The starting design was a 94-residue helical minibinder, modelled against a putative thiamine-phosphate pyrophosphorylase from Bacteroidales.

Target sequence: MLRIAITTHHIHPREPQIITSLLRDGWTYVHLRHPDASLRDIQNIIEAIPQKYHSRIKLHGHFELVHSFNLGGLHLNSRCPTPPVGYSDKLSRSCHTPQELSQATGLEYATLSPVYPSISKPGYLPVLTTDQIISALAEAKVPVVALGGVTPDKESELMHMGFAGYACLGSVWQQFSDK

Starting binder: MEKEILEKANSFVVNVNGARMKNLEELKKLSPEERMEKVMEFIKEVAEEQGFKLNEKKHEEIFKPYVAGDDAEKSLRIAMDDFDDIVEELAKLQ

Structure prediction before any mutation:
Amino acid sequence: MLRIAITTHHIHPREPQIITSLLRDGWTYVHLRHPDASLRDIQNIIEAIPQKYHSRIKLHGHFELVHSFNLGGLHLNSRCPTPPVGYSDKLSRSCHTPQELSQATGLEYATLSPVYPSISKPGYLPVLTTDQIISALAEAKVPVVALGGVTPDKESELMHMGFAGYACLGSVWQQFSDK
Amino acid sequence: MEKEILEKANSFVVNVNGARMKNLEELKKLSPEERMEKVMEFIKEVAEEQGFKLNEKKHEEIFKPYVAGDDAEKSLRIAMDDFDDIVEELAKLQ
């Protein structure tokens, strides 16, 4: 399965070392996501990570940095929905509905969020039910990565539903938050 | 962070964003200030239903970046992209 770690909103004081550790430990990608960070902040983080790991870092913003570093690709999202002109390589995209998933093509993967609590608490709207998620995964044209309330201990459940991977934001970074 | 606090915060965000989605066409017609007022109504209703501890000023501060944009639909989609961030901030208030 694809195992993806997404950085938290604020830059951690030891973030380059934490990212390096995650990638050394076999996480497929780190999504370098800081919605309020400057270009310089993101550039400084990447420069502090050993070059051999750069191809497993995906950007959520400041997409022009793909021209400065050998990165793992771009994650298209609501703040940054369009890649640079001429870039069509390793793309991923945030999705929130079965309709968006059914229309997703030309991507390495799409994320579907939120998955939890939707599969653990029926009756919430616009929350997708487990059956709606399974149906959407069966019809998807690209691999789908689970996001939203996801922890690594849910890997087996997510695999059996038909997810190609999972992405964690809070649970992974909590083990490093004591700094 | 306690599992129960996180689960309540998860449900809270799902329900508030659900109410926004259900009412999106109305919200599109409102000014940013009016939209924030309407979304605060949703926040109060969901908090009461769930028994979620409400701090109106702090809850407004957390949601305002995701509500007060010129494009109501884009702002909601950004809130959905940031789901886990919002949950974490709300859980800290409990």

The binder laid helices 1 and 4 across a site made mostly of loops. On helix 1, N10, V14 and N15 rested against a patch formed by target P117, Y124 and V127. Helix 4 brought the acidic D81, D82, D84 and D85 to target residues including R33, R79, H96 and G149. All structures and binding outcomes here were computed, not measured.

Each step put one mutation into the parent sequence, meaning the best design up to that point.

## Step 1: N17->L

Set against the parent sequence, N17->L was predicted to bind better. This helix 1 position went from grazing target P126 to grazing V127, while binder V14 lost its packing against V127. Leucine plausibly suited the nonpolar patch, though such light contacts hardly explained the gain. The mutation was kept.

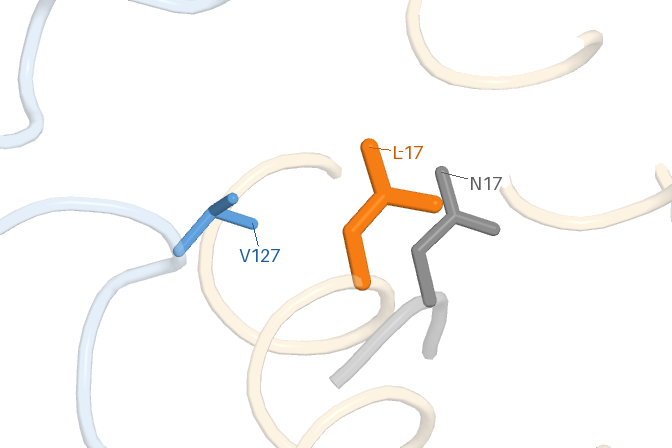
N17->L beside target V127, with the old side chain gray, the new one orange and target residues blue. Each close-up shows one of several predicted models, with close polar atoms joined by dashes; a bond that most other predictions lack is treated as absent in the text.

## Step 2: D84->R

In the prediction, D84->R seemed to hurt binding badly. The helix 4 aspartate had packed against target G148 and L169 and hydrogen-bonded to the G149 backbone. Arginine held only L169, and binder F83 also lost target G148. A long cation was probably a poor substitute for a short hydrogen-bond acceptor, and D84 stayed.

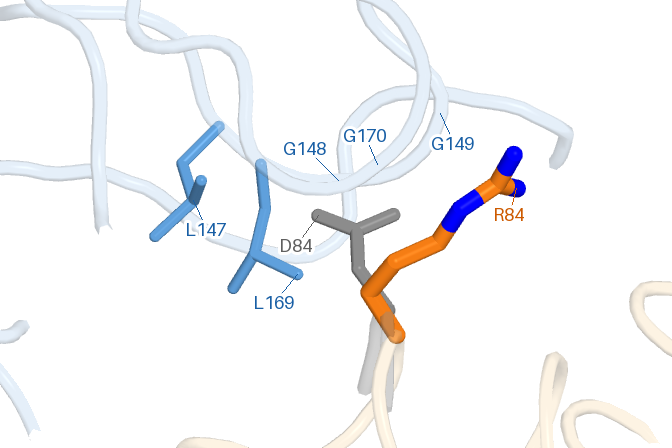
D84->R with target G148, G149 and L169.

## Step 3: R77->K

With R77->K, predicted affinity was preserved. Either side chain formed a salt bridge from helix 4 to target E100, suggesting that either positive group would serve. The parent sequence retained arginine.

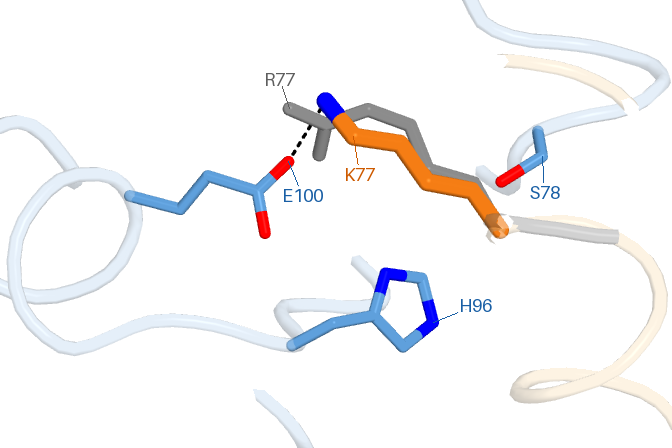
R77->K with target S78, H96 and E100.

## Step 4: M21->I

Modelled affinity for M21->I was improved. Both residues sat against target V127, but now binder L17 also packed there, and the backbone of binder M80 gained a hydrogen bond to target S113. The stiffer, branched isoleucine may have seated helix 1 better. It was carried forward.

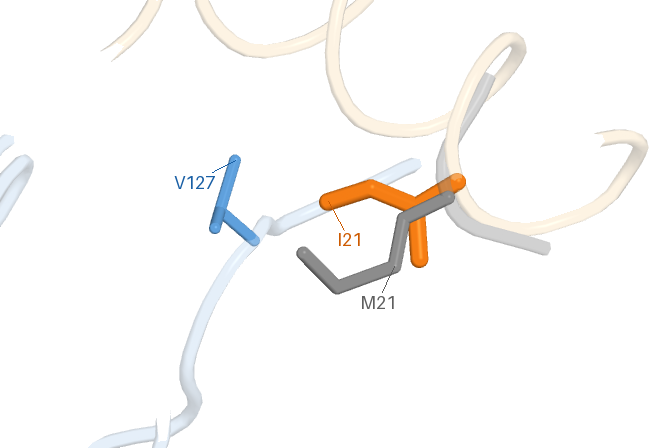
M21->I beside target V127.

## Step 5: E49->K

The E49->K variant was indistinguishable from the parent sequence in predicted binding. The helix 2 glutamate had leaned on target Y124, whereas lysine only brushed G123. Neither that contact nor the charge appeared to matter much, and the mutation was dropped.

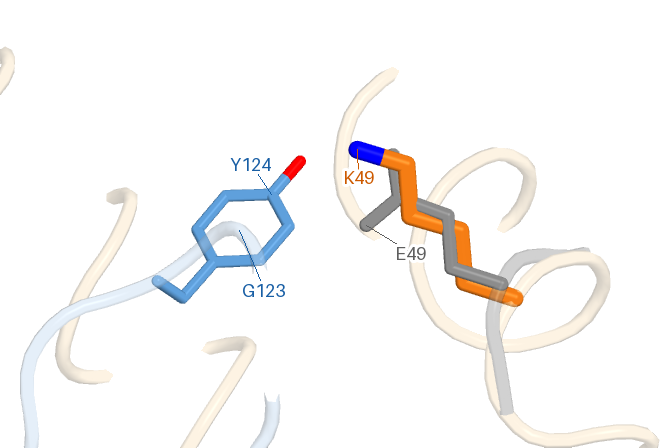
E49->K with target G123 and Y124.

## Step 6: K74->Q

K74->Q looked binding-neutral in the model. On helix 4, glutamine turned a faint contact with target S78 into a hydrogen bond to its backbone, and binder E88 gained one to the backbone of target G170. The added bonds brought no evident benefit, so K74 remained.

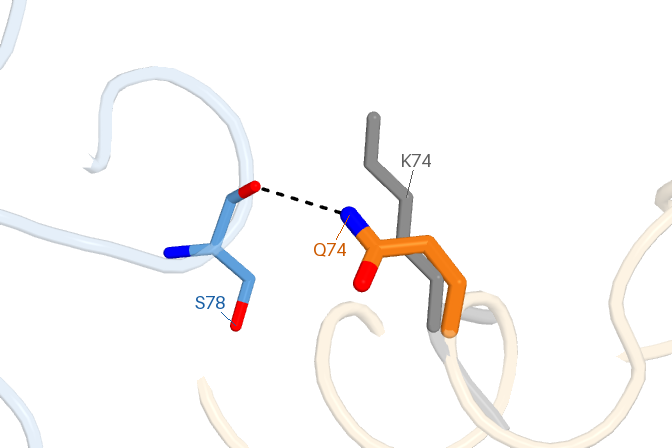
K74->Q beside target S78.

## Step 7: F83->S

With F83->S, computed affinity climbed. The helix 4 phenylalanine had packed against target P114 and G148, which serine scarcely reached, but binder V14 now settled onto P114. Removing the bulky ring may have let helix 1 fit this loop more closely. Serine joined the parent sequence.

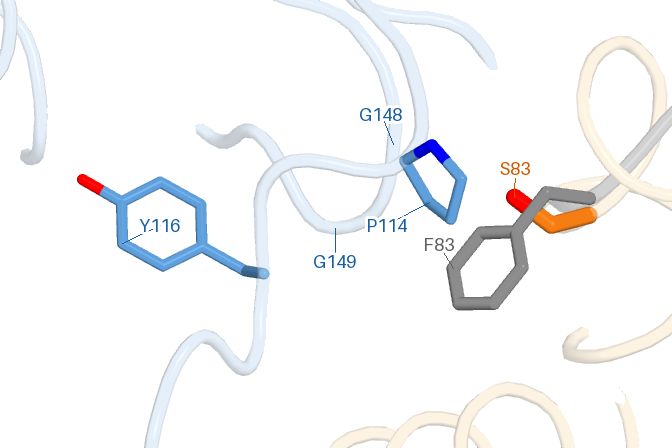
F83->S with target P114, Y116, G148 and G149.

## Step 8: G51->N

Predicted affinity for G51->N was unaltered. Neither residue made lasting contact with the target from this binder loop, which fit the result. Glycine stayed.

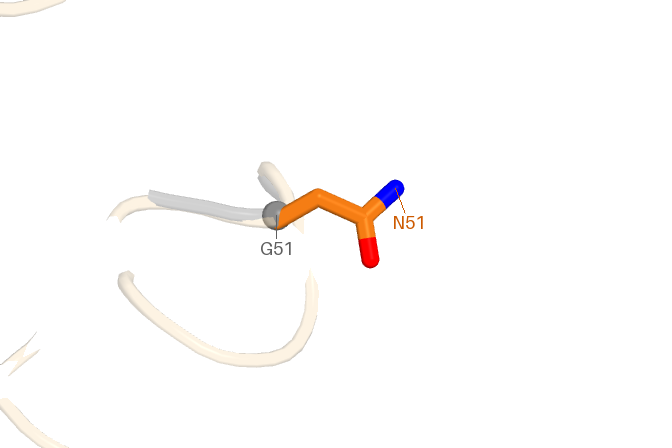
G51->N, with no target residue near enough to draw.

## Step 9: D84->Y

Compared with the parent sequence, D84->Y was far inferior in predicted binding. Tyrosine kept target L169 but gave up G148 and the G149 backbone hydrogen bond. Binder V14, L17 and M80 lost contacts too, suggesting that the large ring disturbed both interface helices. A new hydrogen bond from binder D85 to target H9 did not compensate, and the mutation was discarded.

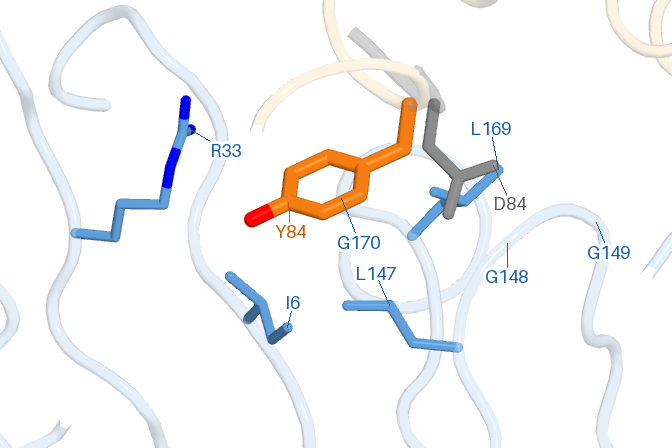
D84->Y with target R33, G148, G149 and L169.

## Step 10: R77->K

Tried on the updated parent sequence, R77->K again seemed neutral for computed binding. The salt bridge to target E100 survived as before, and arginine was left in place.

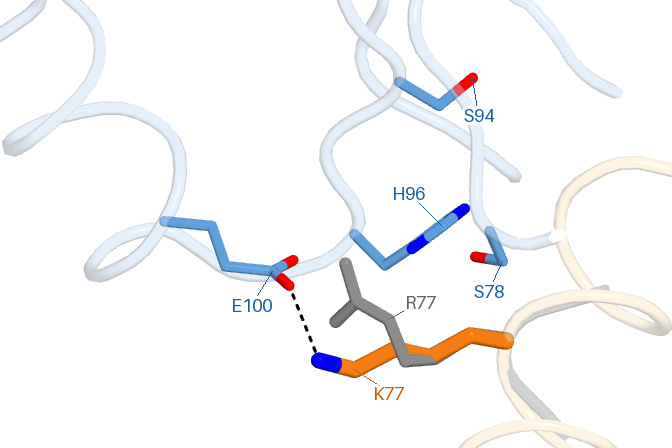
R77->K with target S78, S94, H96 and E100.

## Step 11: G18->F

When G18->F was made, predicted affinity fell. The helix 1 glycine had only skimmed target L125 and V127. Phenylalanine reached target P114, but binder L17 and I21 lost their packing on target V127, as did binder V14 on target P126. The ring likely made its contact at its neighbours' expense, and it was not kept.

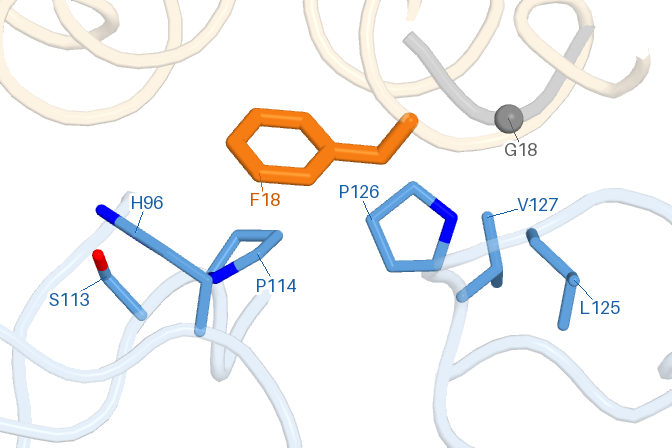
G18->F with target P114, L125, P126 and V127.

## Step 12: E49->P

Expected affinity for E49->P was unchanged. By now the glutamate had no persistent target contact, and proline made none either. Proline can disrupt a helix, but no penalty showed at this spot in helix 2. E49 was retained.

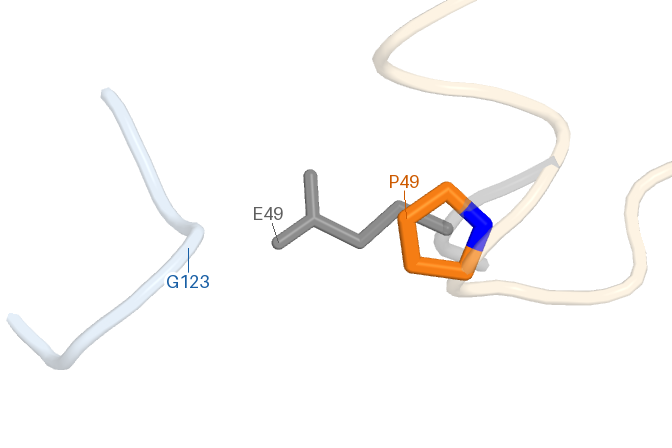
E49->P near target G123.

## Step 13: D81->L

The D81->L variant was predicted to bind far worse than the parent sequence. From helix 4, aspartate had hydrogen-bonded to target S94 and H96. The variant could not be placed reliably on the target, so its contacts were unknown. Leucine's side chain cannot form such bonds and presumably suited this polar site poorly. It was rejected.

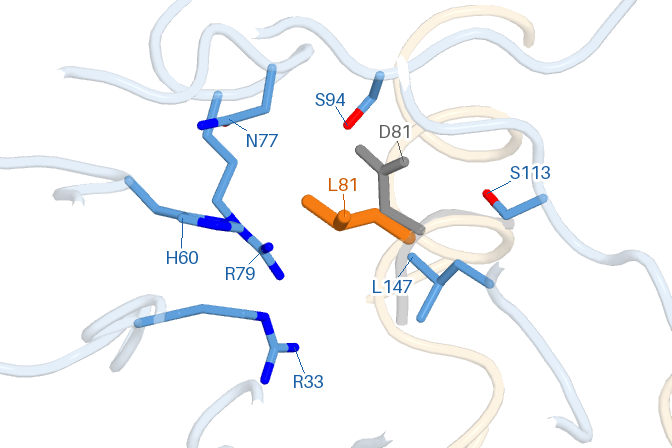
D81->L laid onto the parent sequence's pose, with target R33, R79, S94 and S113.

## Step 14: D84->M

D84->M appeared to damage modelled binding severely and was set aside. Methionine kept the packing against target G148 and L169 but lost the G149 backbone hydrogen bond, while binder V14 and M80 shed contacts. Arginine, tyrosine and methionine were all larger than aspartate and all lost that bond, pointing to a need for a compact acceptor here.

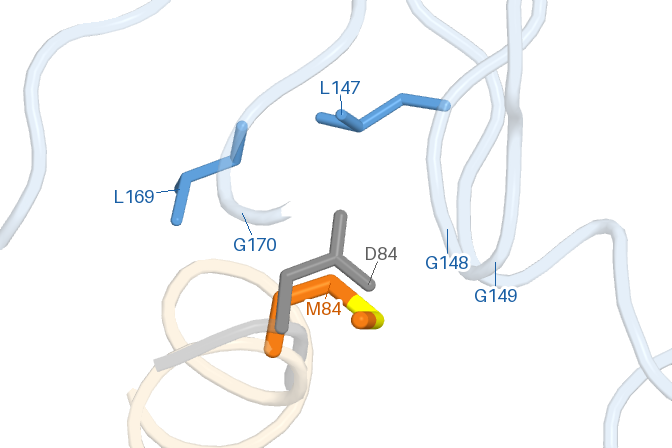
D84->M with target G148, G149 and L169.

## Step 15: A19->S

With A19->S, predicted affinity held steady. The helix 1 alanine had no stable target contact, and serine only just reached target L125. The position looked peripheral, and alanine stayed.

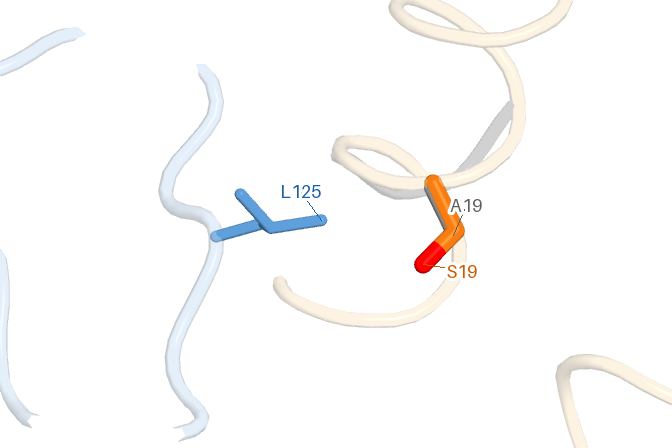
A19->S beside target L125.

## Step 16: Y66->E

Computed affinity for Y66->E was heavily compromised. The helix 3 tyrosine had only grazed target H9 and R79, and glutamate made no lasting contact, too small a change to explain the result. Binder V14 and L17 also lost packing on target P126 and V127, respectively, so the ring may have supported the binder's own shape. Tyrosine was retained.

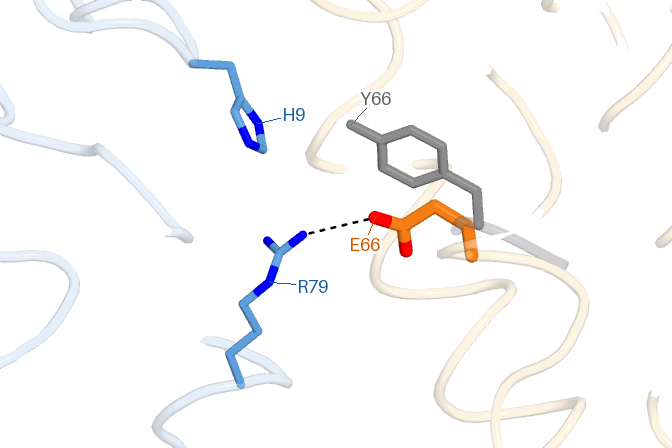
Y66->E with target H9 and R79.

## Step 17: V14->R

Against the parent sequence, V14->R came out far inferior in predicted binding. Valine had nestled among target P114, P117 and P126. Arginine kept the first two, packed on target Y116 and hydrogen-bonded to its backbone, but lost P126, and binder M80 lost its bond to target S113. A long, charged residue probably fit this proline-rich patch poorly despite the new contacts. V14 stayed.

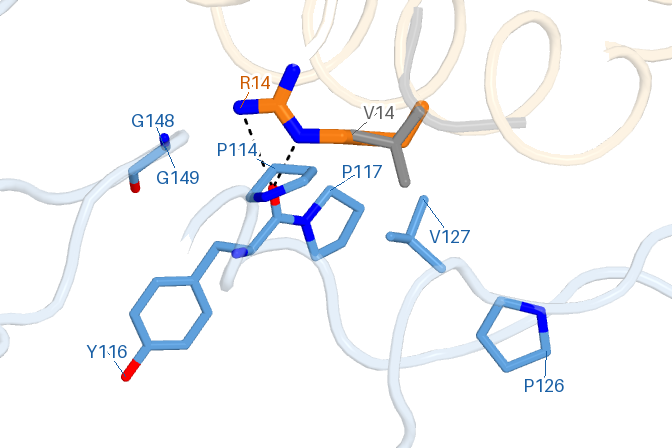
V14->R with target P114, Y116, P117 and P126.

## The resulting design

The best design carried N17->L, M21->I and F83->S. It was predicted to bind far better than the start, with a confidently modelled interface.

Final binder: MEKEILEKANSFVVNVLGARIKNLEELKKLSPEERMEKVMEFIKEVAEEQGFKLNEKKHEEIFKPYVAGDDAEKSLRIAMDDSDDIVEELAKLQ

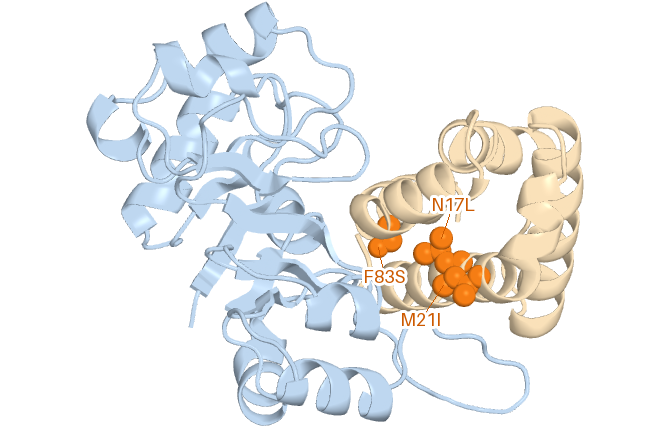
The final complex, with the target pale blue, the binder pale orange and the side chains changed by N17->L, M21->I and F83->S as orange spheres.

The predictions favored an acidic helix 4 against the polar part of this target. The clearest needs were aspartate at binder position 81, bonding to target S94 and H96, and at 84, bonding to the target G149 backbone. Binder D82 and D85 formed salt bridges with target R33, D82 also with R79, and binder M80 packed against target H96, P114 and V127, though none of these three was varied. Position 77 accepted arginine or lysine opposite target E100, and 83 did better with a small serine than with phenylalanine.

On helix 1, the predictions favored aliphatic side chains: V14 among the target's prolines, and L17 and I21 against target V127. They also favored keeping binder Y66, despite its marginal contact. The things to avoid were a long cation at 14, a bulky ring at 18, an acid at 66, and trading the aspartate at 81 or 84 for a larger or nonpolar residue.